An antibody Fv against a glutamate–tRNA ligase family protein

The target is a glutamate–tRNA ligase family protein from Bacilli, possibly a single domain of it.

Target sequence: GGEPYTIRMRVPENVTYEFEDLVRGPVTFESKDIGDWVLVKANGIPTYNYAVVLDDHFMEISHVFRGEEHLSNTPKQMMIFDAFGWEYPRFGHMTLIIN

Starting Fv: VH: QVQLVQSGAEVKKPGSSVKVSCKASGGTSNLLSMGWVRQAPGQGLEWVGSVIPFVGTENYARKFQGRVTITADKSSNIAYMELTSLRFEDTAVYYCARMFQFFPGRKKRNNKDGETVWGQGTTVTVSS VL: QSALTQPPSASGSPGQSVTISCTGTYNDFGNSNLLSWYQQHAGKVPKLMIFEVSKRGSGVPDRFSGSKSGNTASLTVSGLQAEDEADYYCSSFDITVPISVFGGGTKLTVL

Predicted starting complex, target first:
């Protein structure tokens, strides 16, 4: 194909992603509920979830606390950690309080 | 502990094909991180390719595009590398490996990475 | 083609330090820290010595260290011992392509 192209994550079929969230307790996602997503843009720049995993791994982040709107990003990030054989950080997803 | 055991040596004629197997045992089931590396006699290490976890690119070195197919069978925990249209310069030892530069093998949940290993190598000789 | 450049040989006397360089392009180093060093004794399978630039592999003595600056990675072997005589290869992985490349190898001789 043409020189510029996207790299997409191959979402495994029939896989259950589960983790023990530090705030919410057990959380489960089925791979069938995770839509297609782009890993690397055509310009060669990693997308958000890829960049976050790389940063977290190389900065040796052990705990990730974030707003609950990021909860659905977790299985995408787990896919990337799995692809590299890296250990997951501990995740915690909170309801943000807005004054 | 992880062990990678490869199929035995092969002697092949130019133009034929070879399929090398690599069985992982001893605590890993993640074949997605397996890579293939070869070494011609007296030469350095050369990346061939890996099992493909991404879409939109080939996880094979450019020089092998169109001639190599790398697959994995999760049920048997065996990875395969098939190289077709063999040439004399394909004579080499072919290694499978779980290496960091080849998407290192996933550690078990809550286990440290210490299970990245190389197979014993499979000698492929292309001779007329 | 995009092979990493290593000196073909290096040498040192027992007890000395030797540094082996590995030079690549921006695409080889500027996009990731997935850089490794492998040791291969004659007739043996390669052994991982350093991963992620500076982390030692399992069972690797602390006299082996790695670093990277710009497009050049370095493996330093201090307190040289006869057993360190081997071929050494750097390797990197480009996270945006994704492919691996190897250097051409450096034969380390202990005098």
């Amino acid at each position: 194909g043409g020189e510029p192209y996207t790299i997409r994550m191959r979402v495994p079929e029939n896989v259950t992603y589960e983790f023990e969230d530090l705030v919410r307790g057990p959380v489960t996602f089925e791979s069938k509920d995770i839509g297609d997503w782009v890993l690397v843009k055509a310009n060669g720049i990693p997308t958000y979830n890829y960049a976050v995993v790389l940063d977290d791994h190389f900065m040796e982040i052990s705990h990730v606390f974030r707003g609950e709107e990021h909860l659905s990003n977790t299985p995408k990030q787990m896919m990337i950690f799995d692809a590299f054989g890296w250990e997951y950080p501990r995740f915690g997803h909170m309801t943000l309080i807005i004054n | 502990q992880v062990q990678l055991v490869q199929s035995g040596a092969e002697v092949k004629k130019p133009g034929s094909s070879v399929k090398v197997s690599c069985k992982a045992s001893g605590g890993t089931s993640n074949l997605l991180s397996m890579g293939w590396v070869r070494q011609a006699p007296g030469q350095g290490l050369e990346w061939v390719g890996s099992v493909i976890p991404f879409v939109g690119t080939e996880n094979y070195a450019r020089k092998f595009q169109g001639r190599v197919t790398i697959t994995a069978d999760k049920s048997s925990n065996i990875a395969y590398m098939e190289l077709t249209s063999l040439r004399f310069e394909d004579t080499a030892v072919y290694y499978c490996a779980r290496m960091f530069q080849f998407f290192p093998g996933r550690k078990k949940r809550n286990n440290k990475d210490g299970e990245t290993v190389w197979g014993q190598g499979t000698t492929v000789t292309v001779s007329s | 083609q995009s092979a990493l450049t290593q000196p073909p040989s290096a040498s040192g006397s027992p007890g000395q330090s030797v540094t082996i360089s590995c030079t690549g392009t921006y695409n080889d180093f500027g996009n990731s820290n997935l850089l490794s060093w492998y040791q291969q004794h004659a007739g043996k399978v390669p052994k991982l010595m350093i991963f992620e630039v500076s982390k030692r592999g399992s069972g690797v003595p602390d006299r082996f260290s790695g670093s990277k600056s710009g497009n050049t990675a370095s493996l330093t072997v201090s307190g040289l011992q006869a057993e360190d005589e081997a071929d050494y290869y750097c390797s990197s992985f480009d996270i945006t392509v994704p492919i691996s490349v190897f250097g051409g190898g450096t034969k380390l001789t202990v005098l």

The site combines strand residues Ile7 to Met9 and Leu39 with helical residues Tyr50, Leu54, His57, Phe58 and Phe84 and nearby loops. Binder residues are marked VH or VL, and unmarked residues belong to the target. Numbering is sequential along each chain rather than by an antibody scheme. All structures and binding effects are computed, not measured.

The first design mutates VH phenylalanine 54 to isoleucine and VL asparagine 33 to valine. VH Phe54, in CDR-H2, rests on Ile7, Met9 and Leu39, while VL Asn33, in CDR-L1, touches Phe58. The pair is computed to be unfavorable, and the starting design stays. No reliable pose emerges. Branching near the backbone may fit poorly at either position, but the effects cannot be separated.

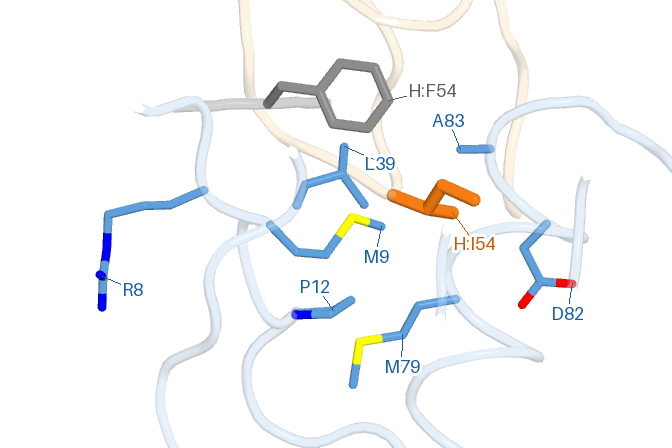
VH phenylalanine 54 to isoleucine, overlaid on the earlier pose near Met9 and Leu39, with the old side chain gray, the new one orange and target residues blue. Here and below, any dashes link polar atoms that lie close in one sampled model; the text goes by what most predictions agree on, which may be fewer bonds.

The next design changes VH threonine 57 to valine and VL leucine 34 to isoleucine. The threonine contacts Ile7, and the leucine lies against Phe58 and Phe84. Predicted binding is about the same, and neither mutation is kept. VH Val57 has no consistent contact, whereas VL Ile34 retains both rings and adds Trp86, suggesting that this aromatic patch accepts either aliphatic shape.

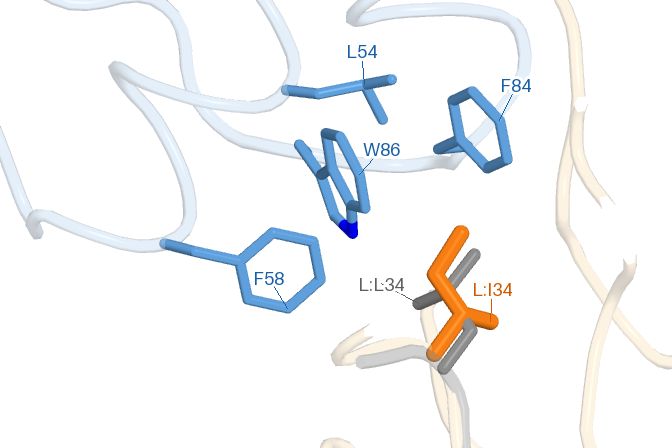
VL leucine 34 to isoleucine, with Leu54, Phe58, Phe84 and Trp86.

VL asparagine 33 to glutamine is then paired with VL valine 97 to threonine. The asparagine sits on Phe58, and the valine, in CDR-L3, grazes Tyr5 and Ile7. This is a better predicted binder and becomes the best design so far. Both new residues keep the same partners, so the contacts do not explain the gain or assign it to either mutation.

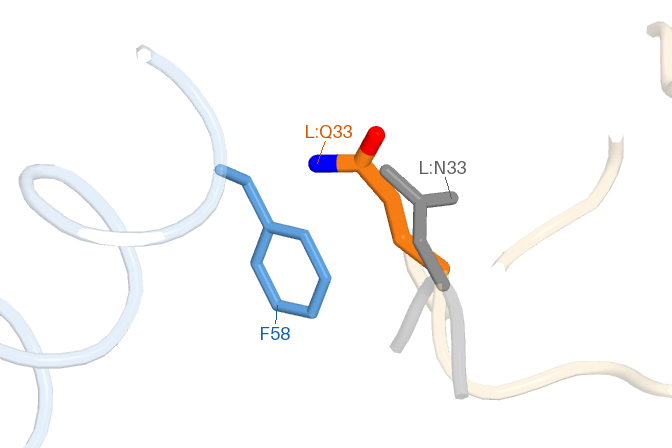
VL asparagine 33 to glutamine, beside Phe58.

VH phenylalanine 54 to methionine replaces a ring that now contacts Met9, Leu39 and Ala83. The computed effect is neutral, so phenylalanine stays. VH Met54 lies against Met9, Pro12 and Met79 and forms a main-chain hydrogen bond with Arg10. A flexible nonpolar chain apparently substitutes for the ring by finding different neighbors.

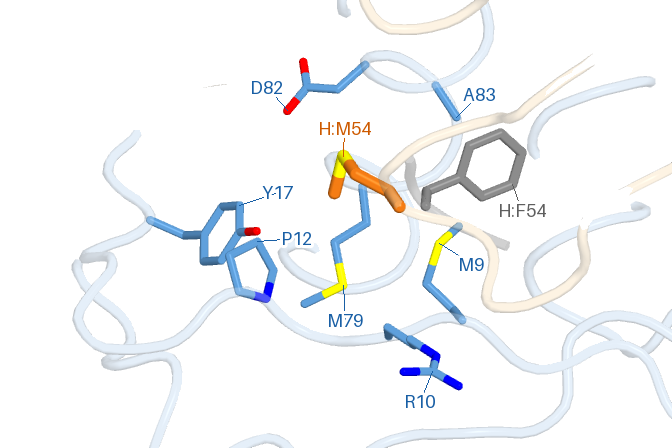
VH phenylalanine 54 to methionine, with Met9, Arg10, Pro12 and Met79.

VL proline 98 to valine alters a CDR-L3 residue that only brushes Ile7. Predicted binding changes little, and the mutation is dropped. The valine packs against Ile7 and the pose shifts: VL Glu52 gains a hydrogen bond to Trp86, while VL Lys55 loses its salt bridge with Glu60. Gains and losses may cancel.

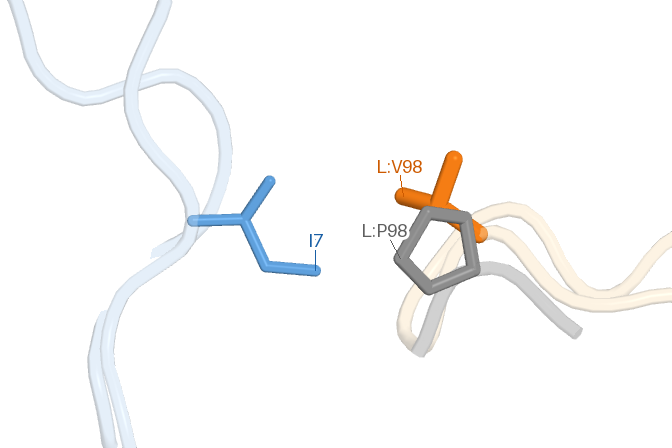
VL proline 98 to valine, beside Ile7.

Another design combines VH glycine 105 to tyrosine with VL lysine 55 to histidine. The glycine, in CDR-H3, lightly touches Gly85 and Trp86, and the lysine, in CDR-L2, pairs with Glu60. The result is a much poorer predicted binder, with no dependable pose, and is discarded. A rigid ring may crowd the loop, and a mostly uncharged histidine would weaken the ion pair, but neither cause is isolated.

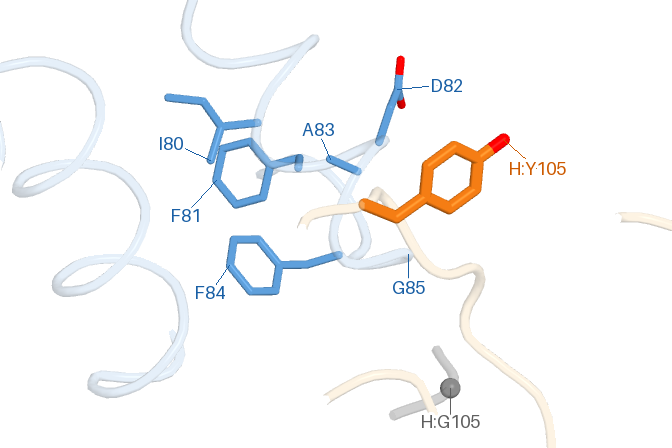
VH glycine 105 to tyrosine, overlaid on the earlier pose near Ala83, Phe84 and Gly85.

VL leucine 34 to asparagine acts on a side chain now lying against Phe58 and Trp86. It is computed to be strongly unfavorable and is not kept. The Fv can no longer be placed with confidence. Asparagine is close to leucine in size and isoleucine was tolerated, so the likely problem is a polar amide against an aromatic surface.

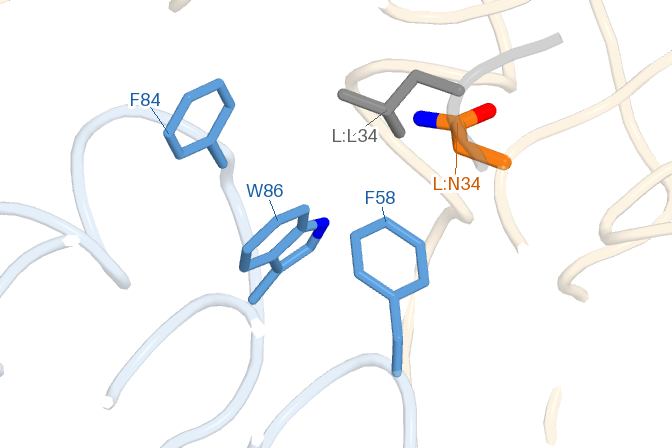
VL leucine 34 to asparagine, with Phe58, Phe84 and Trp86.

VL glutamate 52 to lysine comes together with VL phenylalanine 93 to lysine. The glutamate hydrogen-bonds to His57 and touches Phe58, while the phenylalanine meets Phe84. This far poorer predicted binder is set aside. It has no credible pose. One mutation removes a hydrogen-bond acceptor and the other puts charge at an aromatic contact, and either could be responsible.

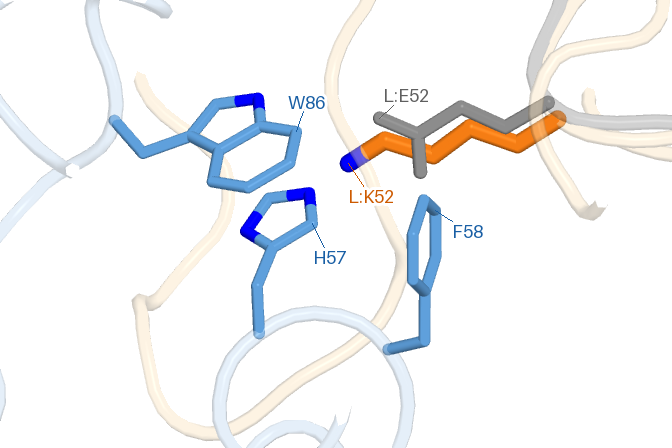
VL glutamate 52 to lysine, overlaid on the earlier pose with His57, Phe58 and Trp86.

VH phenylalanine 103 to serine changes a CDR-H3 residue that makes only glancing contact with Phe84. The mutation is computed to be strongly favorable and gives the new best design so far. VH Ser103 forms a main-chain hydrogen bond with Gly85 and touches Trp86. The pose shifts, with VH Ser33 bonding to the Ala83 backbone and VH Phe54 exchanging Leu39 for Pro12 and Met79. Removing a bulky, little-used ring probably lets the two backbones approach.

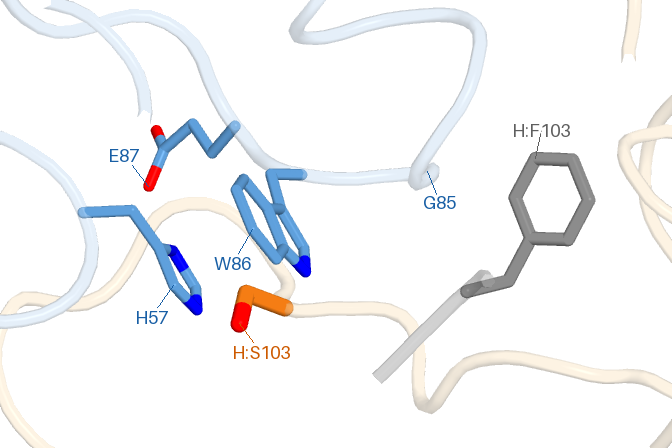
VH phenylalanine 103 to serine, with the old binder overlaid on the new pose near Gly85 and Trp86.

On that background, VH glycine 56 to aspartate joins VL proline 98 to phenylalanine. The glycine shares a main-chain hydrogen bond with Arg8, and the proline now rests on Ile7. Together they make a better predicted binder, and both are carried forward. VH Asp56 keeps that bond, adds a hydrogen bond to the Arg8 backbone and packs against that residue. VL Phe98 spans Ile7, Leu39 and Tyr50. Either addition could outweigh the contacts lost elsewhere, including the bond from VH Ser33.

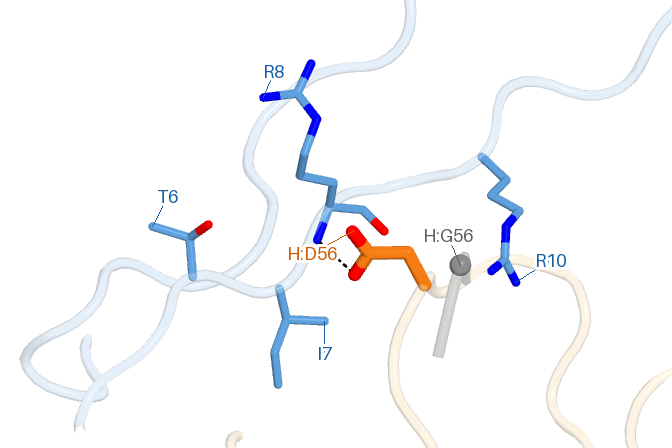
VH glycine 56 to aspartate, with Thr6, Ile7, Arg8 and Arg10.

Next come VH phenylalanine 54 to threonine and VH valine 55 to phenylalanine. The old ring covers Met9, Ala83 and Phe84, the valine touches Ile7, and both residues hydrogen-bond to Arg10 through their backbones. The combination is computed to be unfavorable and is not retained. VH Thr54 keeps its contacts except Phe84, while VH Phe55 reaches Met9, Leu39, Ala83 and Phe84. However, the pose moves, costing VH Asp56 its main-chain bond with Arg8 and VH Thr57 its contact with Ile7. Relocating the ring seems to disturb the loop's alignment with the strand.

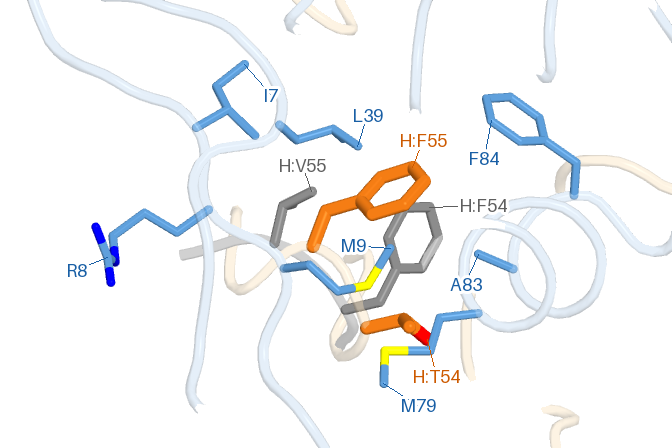
VH phenylalanine 54 to threonine and VH valine 55 to phenylalanine, with Ile7, Arg8, Met9, Leu39, Ala83 and Phe84.

A further design has VH phenylalanine 102 to lysine and VL isoleucine 95 to leucine. The phenylalanine lies on Gly85, while the isoleucine touches Leu54 and hydrogen-bonds through its backbone to Tyr50. It is neither a better nor a poorer predicted binder, and is not adopted. VH Lys102 scarcely reaches Gly85. VL Leu95 keeps the old interactions and adds packing on Tyr50, Phe58 and Phe84, so broader contact need not improve predicted binding.

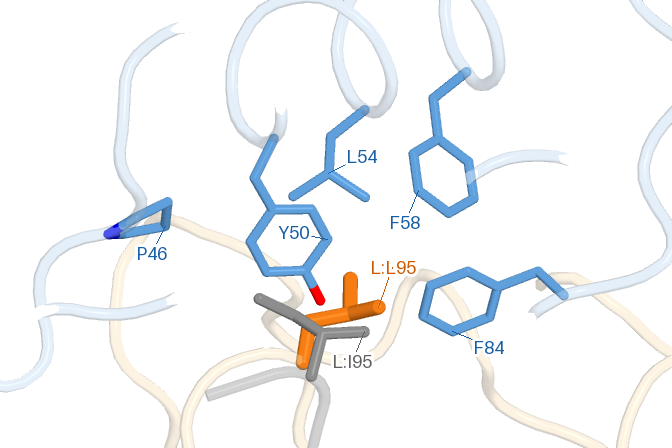
VL isoleucine 95 to leucine, with Tyr50, Leu54, Phe58 and Phe84.

VH threonine 57 to valine returns by itself, at a position still touching Ile7. It is computed to be neutral, and threonine remains. The valine contacts both Tyr5 and Ile7. Since the two side chains are similar in shape, the hydroxyl appears dispensable.

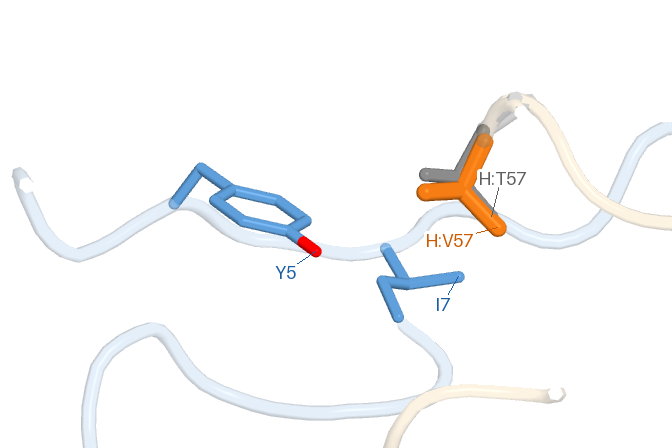
VH threonine 57 to valine, with Tyr5 and Ile7.

VH glycine 105 to methionine is combined with VL glutamine 33 to arginine. The glycine now skims Glu87, and the glutamine lies on Phe58. Predicted binding holds roughly steady, and the best design so far stands. VH Met105 reaches Glu60, and VL Arg33 stays on Phe58. Both positions seem to have room for a long, flexible side chain.

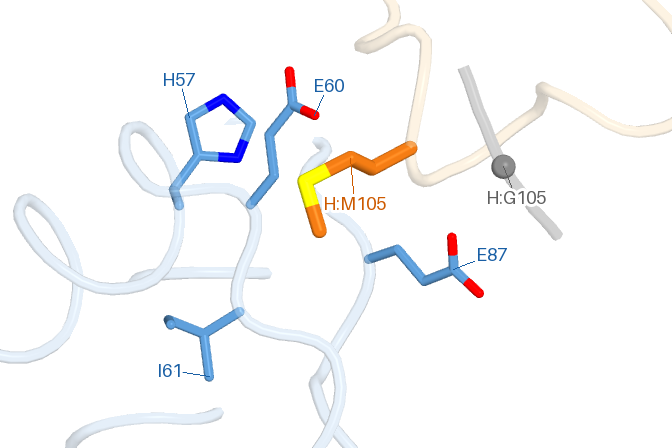
VH glycine 105 to methionine, with His57, Glu60 and Glu87.

VH phenylalanine 102 to lysine, now alone, again replaces the ring on Gly85. The computed effect is negligible, and the mutation is left out. The lysine makes little contact, but VH Ser33 regains its bond to Ala83, VH Phe54 reaches Met79 and VL Phe98 meets Phe84, while VH Val55 leaves Ile7. These adjustments also appeared in the paired design and may offset the missing ring.

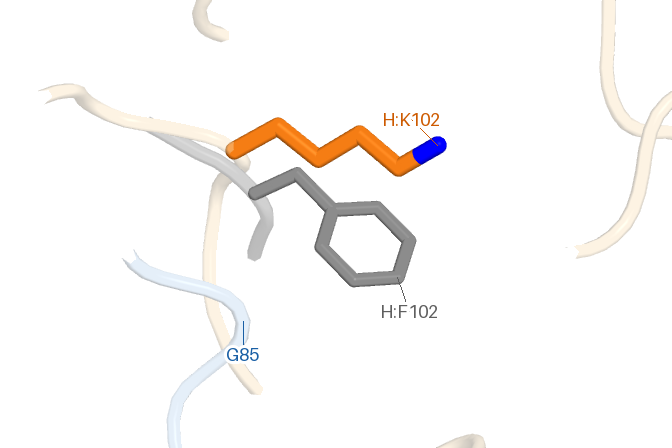
VH phenylalanine 102 to lysine, beside Gly85.

The best design overall carries VH Asp56 and Ser103 with VL Gln33, Thr97 and Phe98. It is a far better predicted binder than the starting Fv, with a confidently modelled interface.

Final Fv: VH: QVQLVQSGAEVKKPGSSVKVSCKASGGTSNLLSMGWVRQAPGQGLEWVGSVIPFVDTENYARKFQGRVTITADKSSNIAYMELTSLRFEDTAVYYCARMFQFSPGRKKRNNKDGETVWGQGTTVTVSS VL: QSALTQPPSASGSPGQSVTISCTGTYNDFGNSQLLSWYQQHAGKVPKLMIFEVSKRGSGVPDRFSGSKSGNTASLTVSGLQAEDEADYYCSSFDITTFISVFGGGTKLTVL

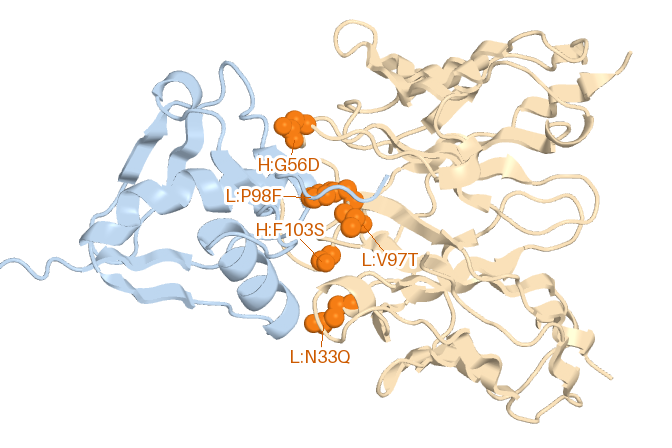
The final complex, with the target pale blue, the binder pale orange and side chains that differ from the start as orange spheres.

The predictions favor a binder that combines backbone hydrogen bonding with nonpolar packing. VH 54 to 56 bond along Arg8 and Arg10, with a large hydrophobic residue at VH 54 covering Met9, valine at VH 55 and aspartate at VH 56. VL Phe98, gained together with that aspartate, covers Ile7, Leu39 and Tyr50. The helical surface suits aliphatic residues at VL 34 and VL 95, against Phe58 and Leu54, with VL Phe93 on Phe84 and VL Glu52 bonding to His57. At VH 103, small serine is much preferred to phenylalanine, while VH 57 and VH 102 tolerate the substitutions tried.

The clearest thing to avoid is a polar amide at VL 34. The predictions also disfavor, though only as tested pairs, lysines at VL 52 and VL 93, VH Tyr105 with VL His55, VH Ile54 with VL Val33, and moving the aromatic ring from VH 54 to VH 55.